# Fitting a minibinder to a Marinoscillum DUF1987 protein

A phenylalanine was the landmark of this site, an aromatic ring on a target helix with lysines and arginines nearby and an acidic helix alongside. The target was a DUF1987 domain-containing protein from Marinoscillum sp., possibly just one domain of it, and the binder was an 85-residue minibinder. All structures and binding effects here were computed rather than measured, so they may be mistaken.

Target sequence: MVDFQIEATLNSPLIRLESDAGRILIQGRSTPESSIGIYFPVIEKVKKLFANVPRIDVTISLLYFNTSSSKCLFDLFKELKRLERRGAELSVHWYYEHDDEDMLETGEDYADILDLPFHFHPLIQMDNDSTPIAC

Starting binder: SVKEEARRLAEALLRSPSLTQEQKQLIRAAIEAVIERGKEEDIETAIRALERFKRKLARAESDDPEDKARALRNVEALIEILQSL

The predicted pose of the binder on its target:
Amino acid sequence: MVDFQIEATLNSPLIRLESDAGRILIQGRSTPESSIGIYFPVIEKVKKLFANVPRIDVTISLLYFNTSSSKCLFDLFKELKRLERRGAELSVHWYYEHDDEDMLETGEDYADILDLPFHFHPLIQMDNDSTPIAC
Amino acid sequence: SVKEEARRLAEALLRSPSLTQEQKQLIRAAIEAVIERGKEEDIETAIRALERFKRKLARAESDDPEDKARALRNVEALIEILQSL
């Protein structure tokens, strides 16, 4: 059951919260003019909806995010750390283009600075024997 | 005061071209939390951020070695101040 969802736009990600399943999804691009306007409601919802969720799986799959989104994500991860300290089992699944060293490094920064259990998943093109990668 | 010195050092770091915008934003967020709340977790997070970025800064190639050296000194001084809290 989806408790809360923001639809993706060209400049803002899909954000989906499913407290019954213990899942959080942030996917797409995050270059909005007002990152606070997007992420503040999400952080407030996470505080309320996930307060007693025993296992939280977070999927972050962002092609880009700007500096203001970076701060908002940091604030979201700080809230997730608070939930982990209260007993939640947390896993963060960070997806990045395999050749995007900056995106990987940013995820590693969050994980190290906040002492969070990140799992890094490079996205690579898969080639079928007879099919071009672009299809 | 110690708090004023910490703020001054943080502002100097945030103006340094030797740090990336991502690094500056995370340092700002961590230091703001120390100033506003000052809990042990906030201090620990700020020290972790500064130590991680100090290591990256020390290894990075620099077009401005005088600024890099100044940034390294300011990071070290800020860590020492935070450890004293």
């Amino acid at each position: 059951m989806v408790d809360f969802q923001i639809e993706a736009t060209l400049n803002s990600p899909l954000i989906r919260l499913e407290s019954d399943a213990g899942r959080i999804l942030i996917q797409g691009r995050s270059t909005p003019e007002s990152s606070i306007g997007i992420y503040f409601p999400v952080i407030e919802k996470v505080k309320k909806l996930f307060a007693n969720v025993p296992r939280i799986d977070v999927t972050i799959s962002l092609l880009y995010f700007n500096t203001s989104s970076s701060k908002c994500l940091f604030d979201l991860f700080k809230e997730l750390k608070r939930l982990e300290r209260r007993g939640a089992e947390l896993s963060v699944h960070w997806y990045y283009e395999h050749d995007d060293e900056d995106m990987l490094e940013t995820g590693e920064d969050y994980a190290d600075i906040l002492d969070l259990p990140f799992h890094f998943h490079p996205l690579i093109q898969m080639d079928n024997d007879s099919t071009p990668i672009a299809c | 005061s110690v708090k004023e010195e910490a703020r001054r050092l943080a502002e100097a770091l945030l103006r340094s071209p030797s740090l990336t915008q991502e690094q500056k934003q995370l340092i700002r967020a961590a230091i703001e939390a120390v100033i506003e709340r000052g809990k042990e977790e906030d201090i620990e997070t700020a020290i972790r951020a500064l130590e991680r970025f100090k290591r990256k800064l020390a290894r990075a190639e620099s077009d401005d070695p005088e600024d890099k050296a100044r940034a390294l000194r300011n990071v070290e001084a800020l860590i020492e101040i935070l450890q004293s809290l």

The binder faced the target with its helices 2 and 3. Each variant was built on the running best and compared with it. Below, residues numbered up to 56 belong to the binder, and those from 67 upward to the target.

## Around the target's Phe74 and Ile113

The first mutation was p.Ala33Glu, in helix 2, where alanine only grazed the target's Lys78. My read on the prediction: probably a large loss in affinity. The model could not place this binder with confidence, so no contacts explained the result. Despite the nearby lysine, glutamate may have been too bulky or too costly to bury. Ala33 stayed.

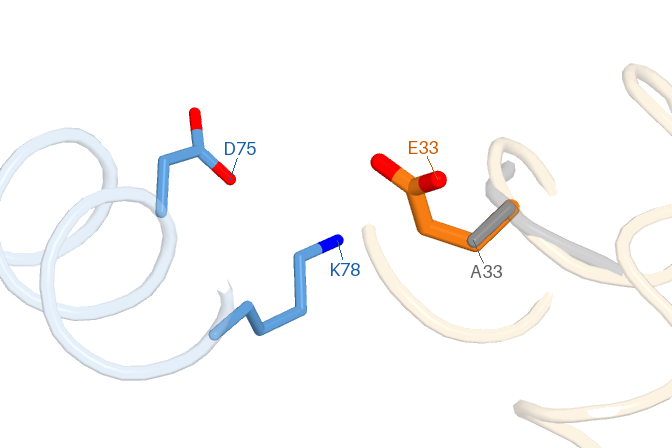
The p.Ala33Glu variant laid onto the earlier pose near Asp75 and Lys78, with the old side chain gray, the new one orange and target residues blue. Each close-up shows one of several predicted models, with close polar atoms joined by dashes; a bond that most other predictions lack is treated as absent in the text.

In helix 3, p.Thr45Ile replaced a threonine that brushed the target's Phe74, Ile113 and Leu114. Predicted binding went up sharply. Isoleucine packed against Phe74, Lys78 and Leu114, while the binder's Glu41 gained a salt bridge to Arg82 and its Arg48 a hydrogen bond to the Ile113 backbone. Trading a hydroxyl for more hydrocarbon probably filled a greasy hollow. This became the running best.

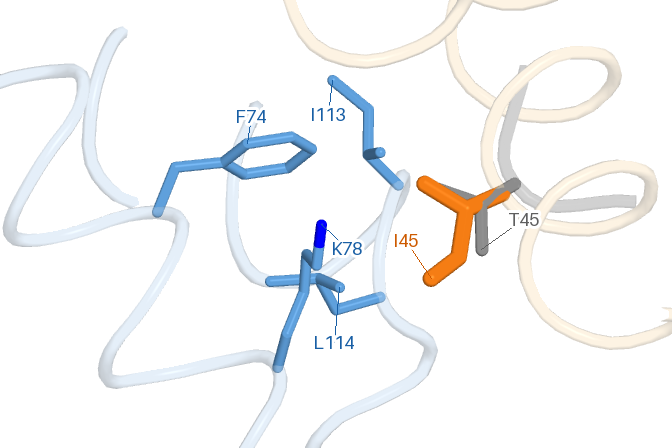
The p.Thr45Ile mutation with the target's Phe74, Lys78, Ile113 and Leu114.

Next, p.Glu44Ile and p.Phe53Met came together in helix 3. Glu44 had formed a salt bridge with the target's Arg85, and Phe53 had rested on Ile113. The predicted consequence was greatly weakened binding. The pose changed, with Ile44 now on Ile113 and Met53 lacking any stable contact. Removing the ring or adding a competing hydrophobe could have shifted the binder, and neither mutation was kept.

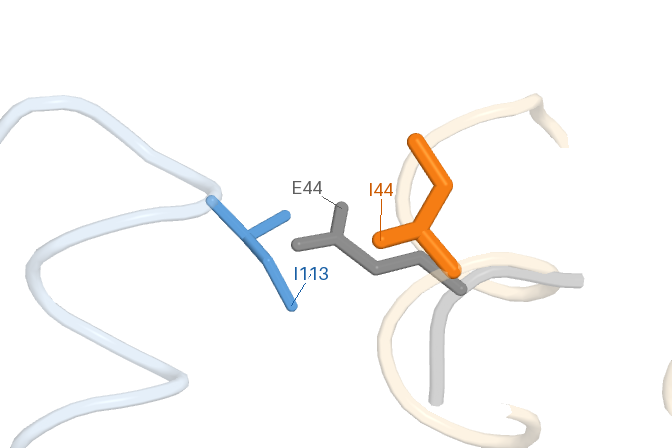
The p.Glu44Ile mutation by the target's Ile113, with the old binder laid onto the new pose.

The helix 2 pair p.Ala33Leu and p.Arg37Gln replaced the alanine by Lys78 and an arginine uncomfortably near the target's Arg82. My read on this model: probably much lower affinity. Leu33 reached Phe74 and Lys78, and Gln37 made no lasting contact, but the binder's Leu26, Ala29 and Phe53 came off Phe74, Lys71 and Ile113, respectively. Leucine may have propped the surfaces apart, though its effect was not isolated. Both were dropped.

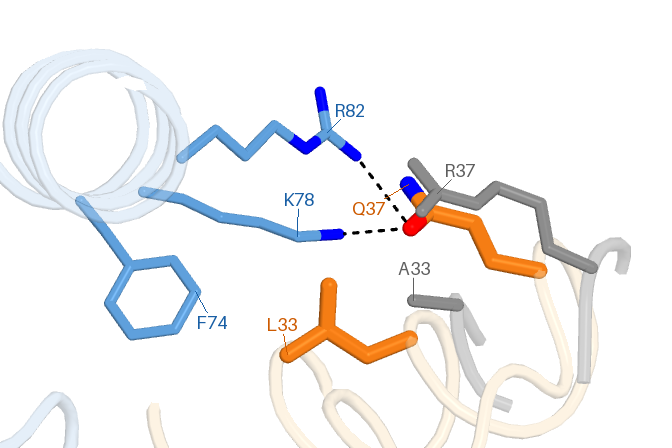
The p.Ala33Leu and p.Arg37Gln mutations with the target's Phe74, Lys78 and Arg82.

## Facing the target's acidic helix

Another variant combined p.Arg52Ser and p.Lys56Arg in helix 3. Arg52 had lain across the target's Glu108, Asp109, Asp112 and Ile113, pairing with both aspartates, while Lys56 bridged to Glu105 and Asp109. Modelled binding went far down. Arg56 kept the lysine's partners, but Ser52 hardly reached the surface, and the binder's Arg48 lost its bridge to Asp112. Serine was plausibly too short, and the pair was discarded.

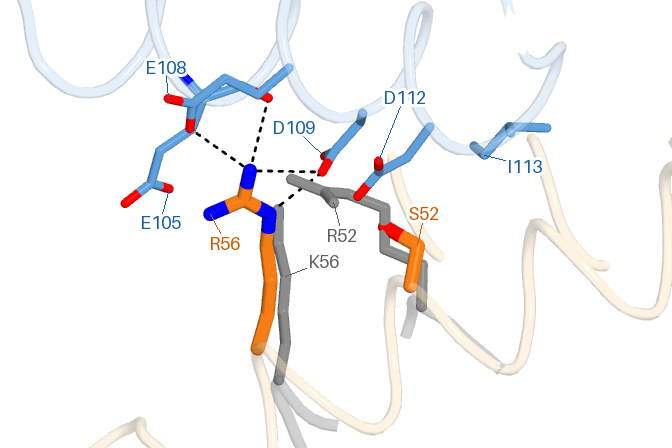
The p.Arg52Ser and p.Lys56Arg mutations with the target's Glu105, Glu108, Asp109, Asp112 and Ile113.

Then p.Lys56Arg was tried alone, replacing the lysine between Glu105 and Asp109. The computed consequence was weakened binding, so lysine stayed. Both salt bridges survived and the binder's Phe53 gained packing on Asp109, leaving the loss unexplained. The milder drop suggested that serine had added to the previous one.

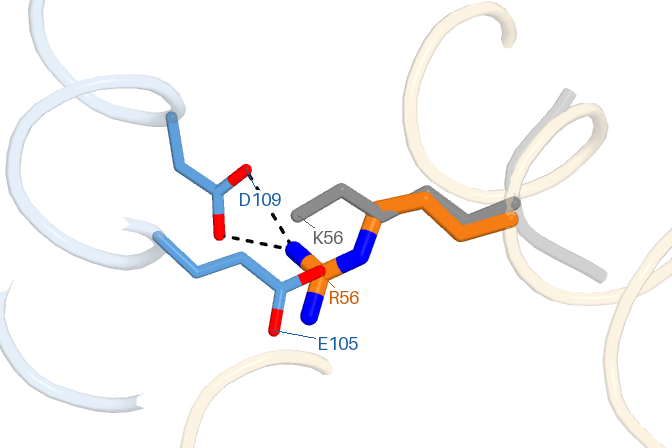
The p.Lys56Arg mutation with the target's Glu105 and Asp109.

With p.Arg52Lys, the arginine spanning Asp109 and Asp112 gave way to another cation. My read on the calculation: probably a loss in affinity. Lysine bridged to both aspartates but no longer packed on Glu108 or Ile113, and the binder's Arg48 and Arg55 lost their bridges to Asp112. Charge alone apparently could not replace the broad, flat end of arginine, and lysine was not adopted.

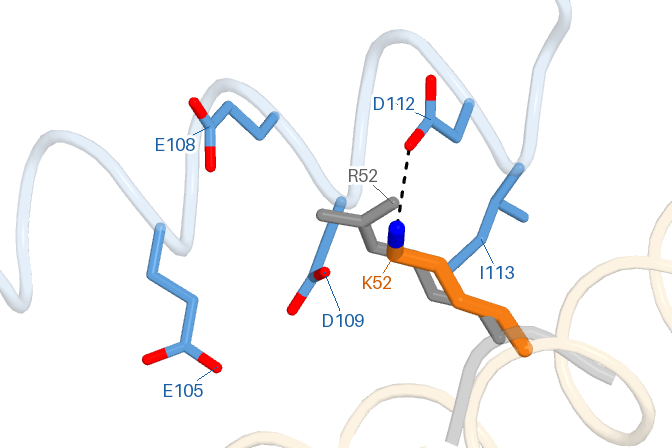
The p.Arg52Lys mutation with the target's Glu105, Glu108, Asp109, Asp112 and Ile113.

The same arginine, with its aspartate salt bridges, was replaced in p.Arg52His. Predicted binding went up. Histidine hydrogen-bonded to Asp109 and Asp112 and packed on both and on Ile113, while the binder's Phe53 settled against Asp109. A compact ring probably combined polar bonding with a close fit. His52 joined the running best.

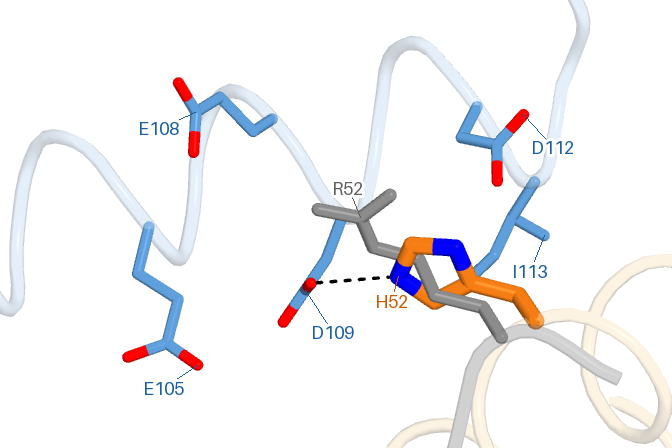
The p.Arg52His mutation with the target's Glu105, Glu108, Asp109, Asp112 and Ile113.

## Along the binder's helix 3

The mutations p.Glu44Arg and p.Ala49Val changed the partner of the target's Arg85 and an alanine resting on Ile113. The expected consequence was weaker binding. Arg44 put like charges together, Val49 still touched Ile113, and the binder's Arg48 lost its Asp112 bridge and Asp115 packing. Repulsion, crowding or both could have been responsible, and neither was retained.

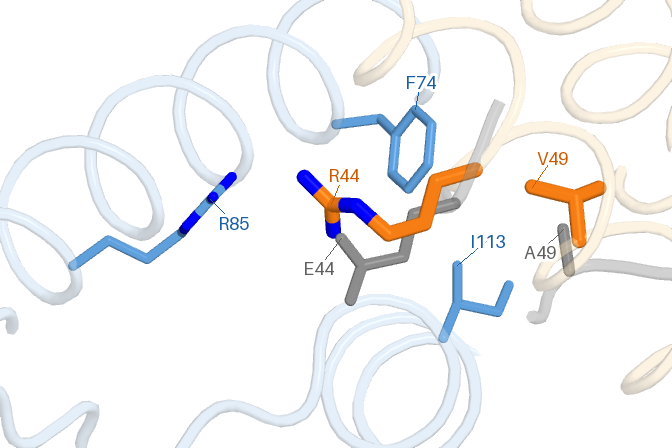
The p.Ala49Val and p.Glu44Arg mutations with the target's Phe74, Arg85 and Ile113.

In p.Lys56Asn, the lysine pairing with Glu105 and Asp109 became short and neutral. My read on the prediction: probably a steep loss in affinity. Asparagine only skimmed Asp109, and new bridges from the binder's Asp42 to Lys78 and Arg82 did not compensate. The position seemed to need reach and positive charge, so Lys56 remained.

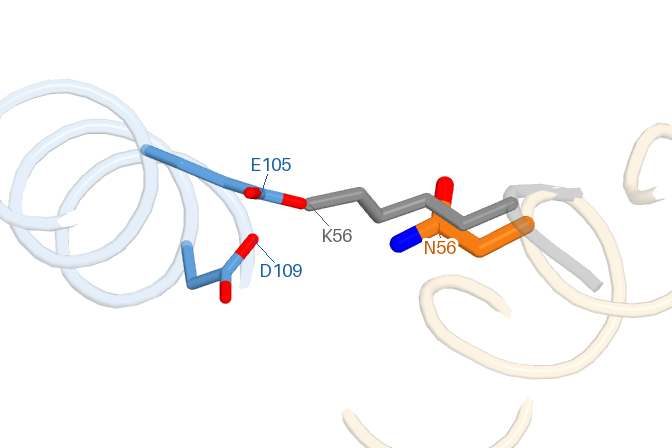
The p.Lys56Asn mutation with the target's Glu105 and Asp109.

The next variant carried p.Arg48Met. Arg48 had hydrogen-bonded to the backbone of the target's Asp112 and Ile113, bridged to Asp112, and packed on Ile113 and Asp115. Computed binding fell a long way. Methionine made only glancing contact with Asp112 and Ile113, presumably because it had length but no charge or hydrogen-bond donors for this helix end. Arginine was kept.

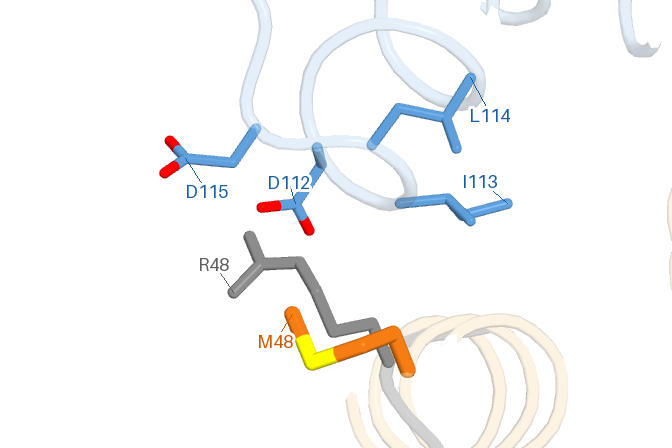
The p.Arg48Met mutation with the target's Asp112, Ile113, Leu114 and Asp115.

With p.His52Gln, an amide replaced the ring bonded to Asp109 and Asp112. The modelled consequence was much weaker binding. Glutamine kept those hydrogen bonds but lost packing on Asp112, while the binder's Ala29 left Lys71 and Phe74, and its Phe53 left Asp109. This suggested that histidine's shape mattered along with its polarity, and His52 stayed.

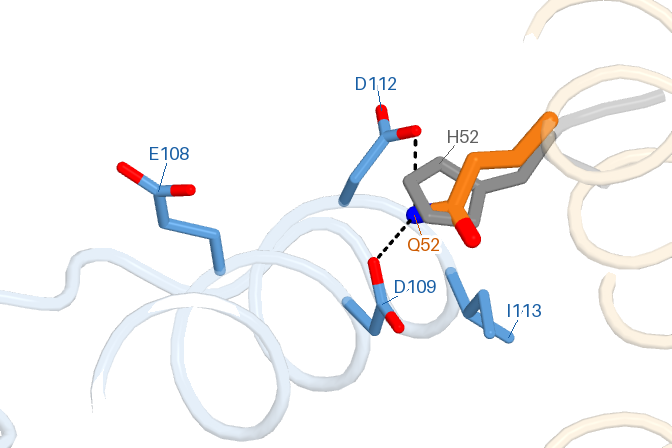
The p.His52Gln mutation with the target's Glu108, Asp109, Asp112 and Ile113.

## Helix 2 and the edges of the site

One variant paired p.Glu22Leu with p.Phe53Tyr. Glu22, in helix 2, had hydrogen-bonded to the target's Ser70, and Phe53 had packed on Asp109 and Ile113. My read on this model: probably a gain in affinity. Leu22 packed on Thr106, Tyr53 kept the ring's contacts and added a hydrogen bond to Asp109, and the binder's Arg48 gained a bridge to Asp115. Removing an acid near an acidic surface and adding a hydroxyl could each have helped. Both were carried forward, with their shares unknown.

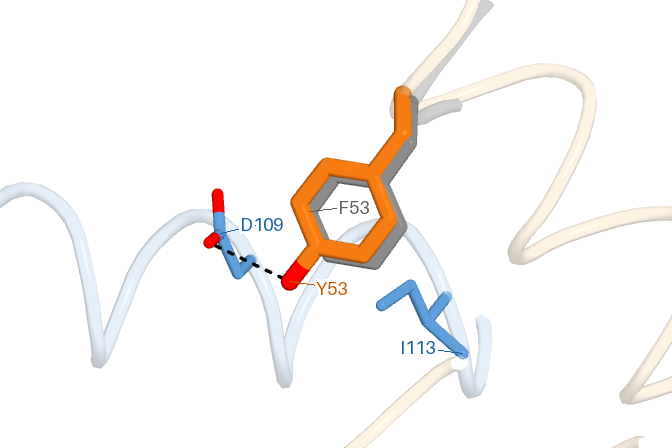
The p.Phe53Tyr mutation with the target's Asp109 and Ile113.

In helix 2, p.Gln25Thr shortened a side chain lying against the target's Thr67. Predicted binding went up. Threonine held that contact, and the binder's Ala30 now touched Phe74, so the smaller residue may have let the helix sit closer. Thr25 entered the running best.

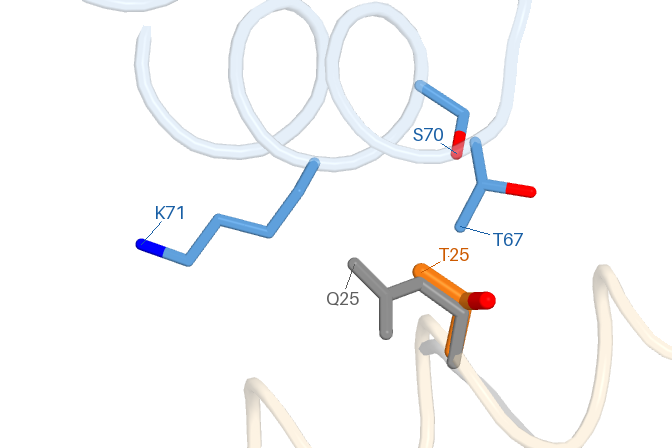
The p.Gln25Thr mutation with the target's Thr67, Ser70 and Lys71.

With p.Glu44Ala, the partner of the target's Arg85 was changed by itself. The predicted consequence was essentially preserved binding. Alanine had no steady contact, so the bridge was probably worth little, and its loss alone was unlikely to explain the earlier paired variants. The running best kept Glu44.

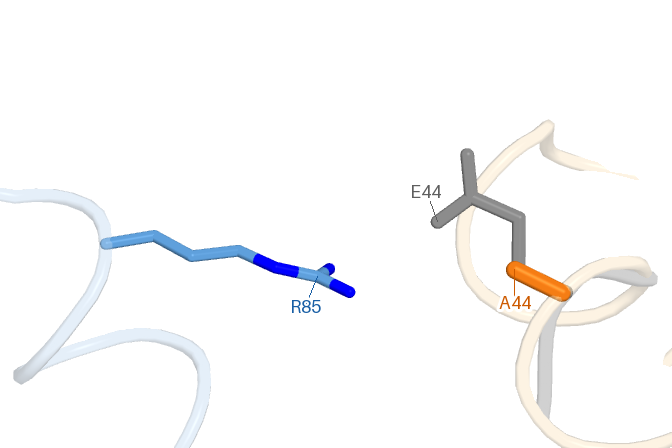
The p.Glu44Ala mutation with the target's Arg85.

On the updated background, p.Lys56Arg again replaced the lysine bridging Glu105 and Asp109. My read on the calculation: probably no real difference. Arginine still packed on Glu105 but now bridged to Glu108 and Asp109. Its earlier penalty may have depended on neighbours that had since changed. Lys56 was retained.

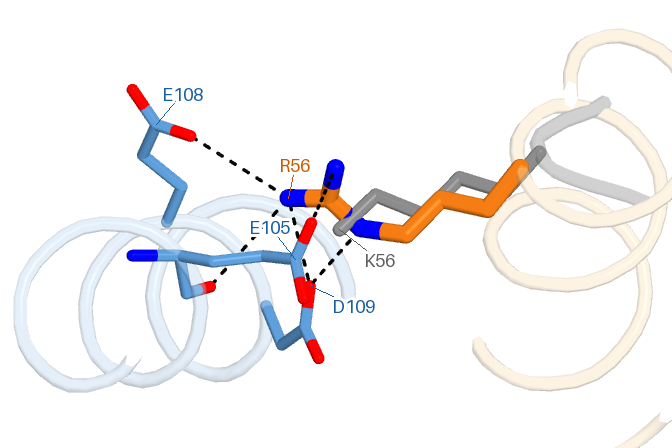
The p.Lys56Arg mutation with the target's Glu105, Glu108 and Asp109.

## The interface as a whole

The best design overall carried p.Glu22Leu, p.Gln25Thr, p.Thr45Ile, p.Arg52His and p.Phe53Tyr. It was predicted to bind far better than the start, with a confidently modelled interface.

Final binder: SVKEEARRLAEALLRSPSLTQLQKTLIRAAIEAVIERGKEEDIEIAIRALEHYKRKLARAESDDPEDKARALRNVEALIEILQSL

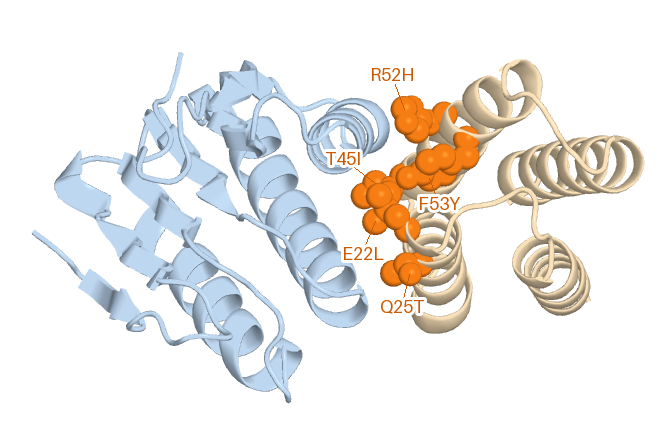
The final complex, with the target pale blue, the binder pale orange and side chains that differ from the start as orange spheres.

Against the target's Phe74 and Leu114, the predictions favored hydrophobic packing from Ile45, with Leu26, Ala29 and Ala30 also meeting the ring. Along the acidic helix, they favored Arg48 for the backbone and Asp112, histidine at 52 between the aspartates, and a long cation at 56, with lysine at least as good as arginine. Thr25 suited the edge, as did Leu22 and Tyr53 when taken together, whereas the bridge from Glu44 looked dispensable.

The predictions argued against removing the charge at binder positions 48 or 56 and against lysine, glutamine or probably serine at 52. Glutamate at 33 also fared badly, and extra bulk at 33 or 49 and methionine at 53 were suspect, though seen only in paired mutations. Overall, the models favored a close fit over Phe74, beside polar groups shaped to the target's acidic helix.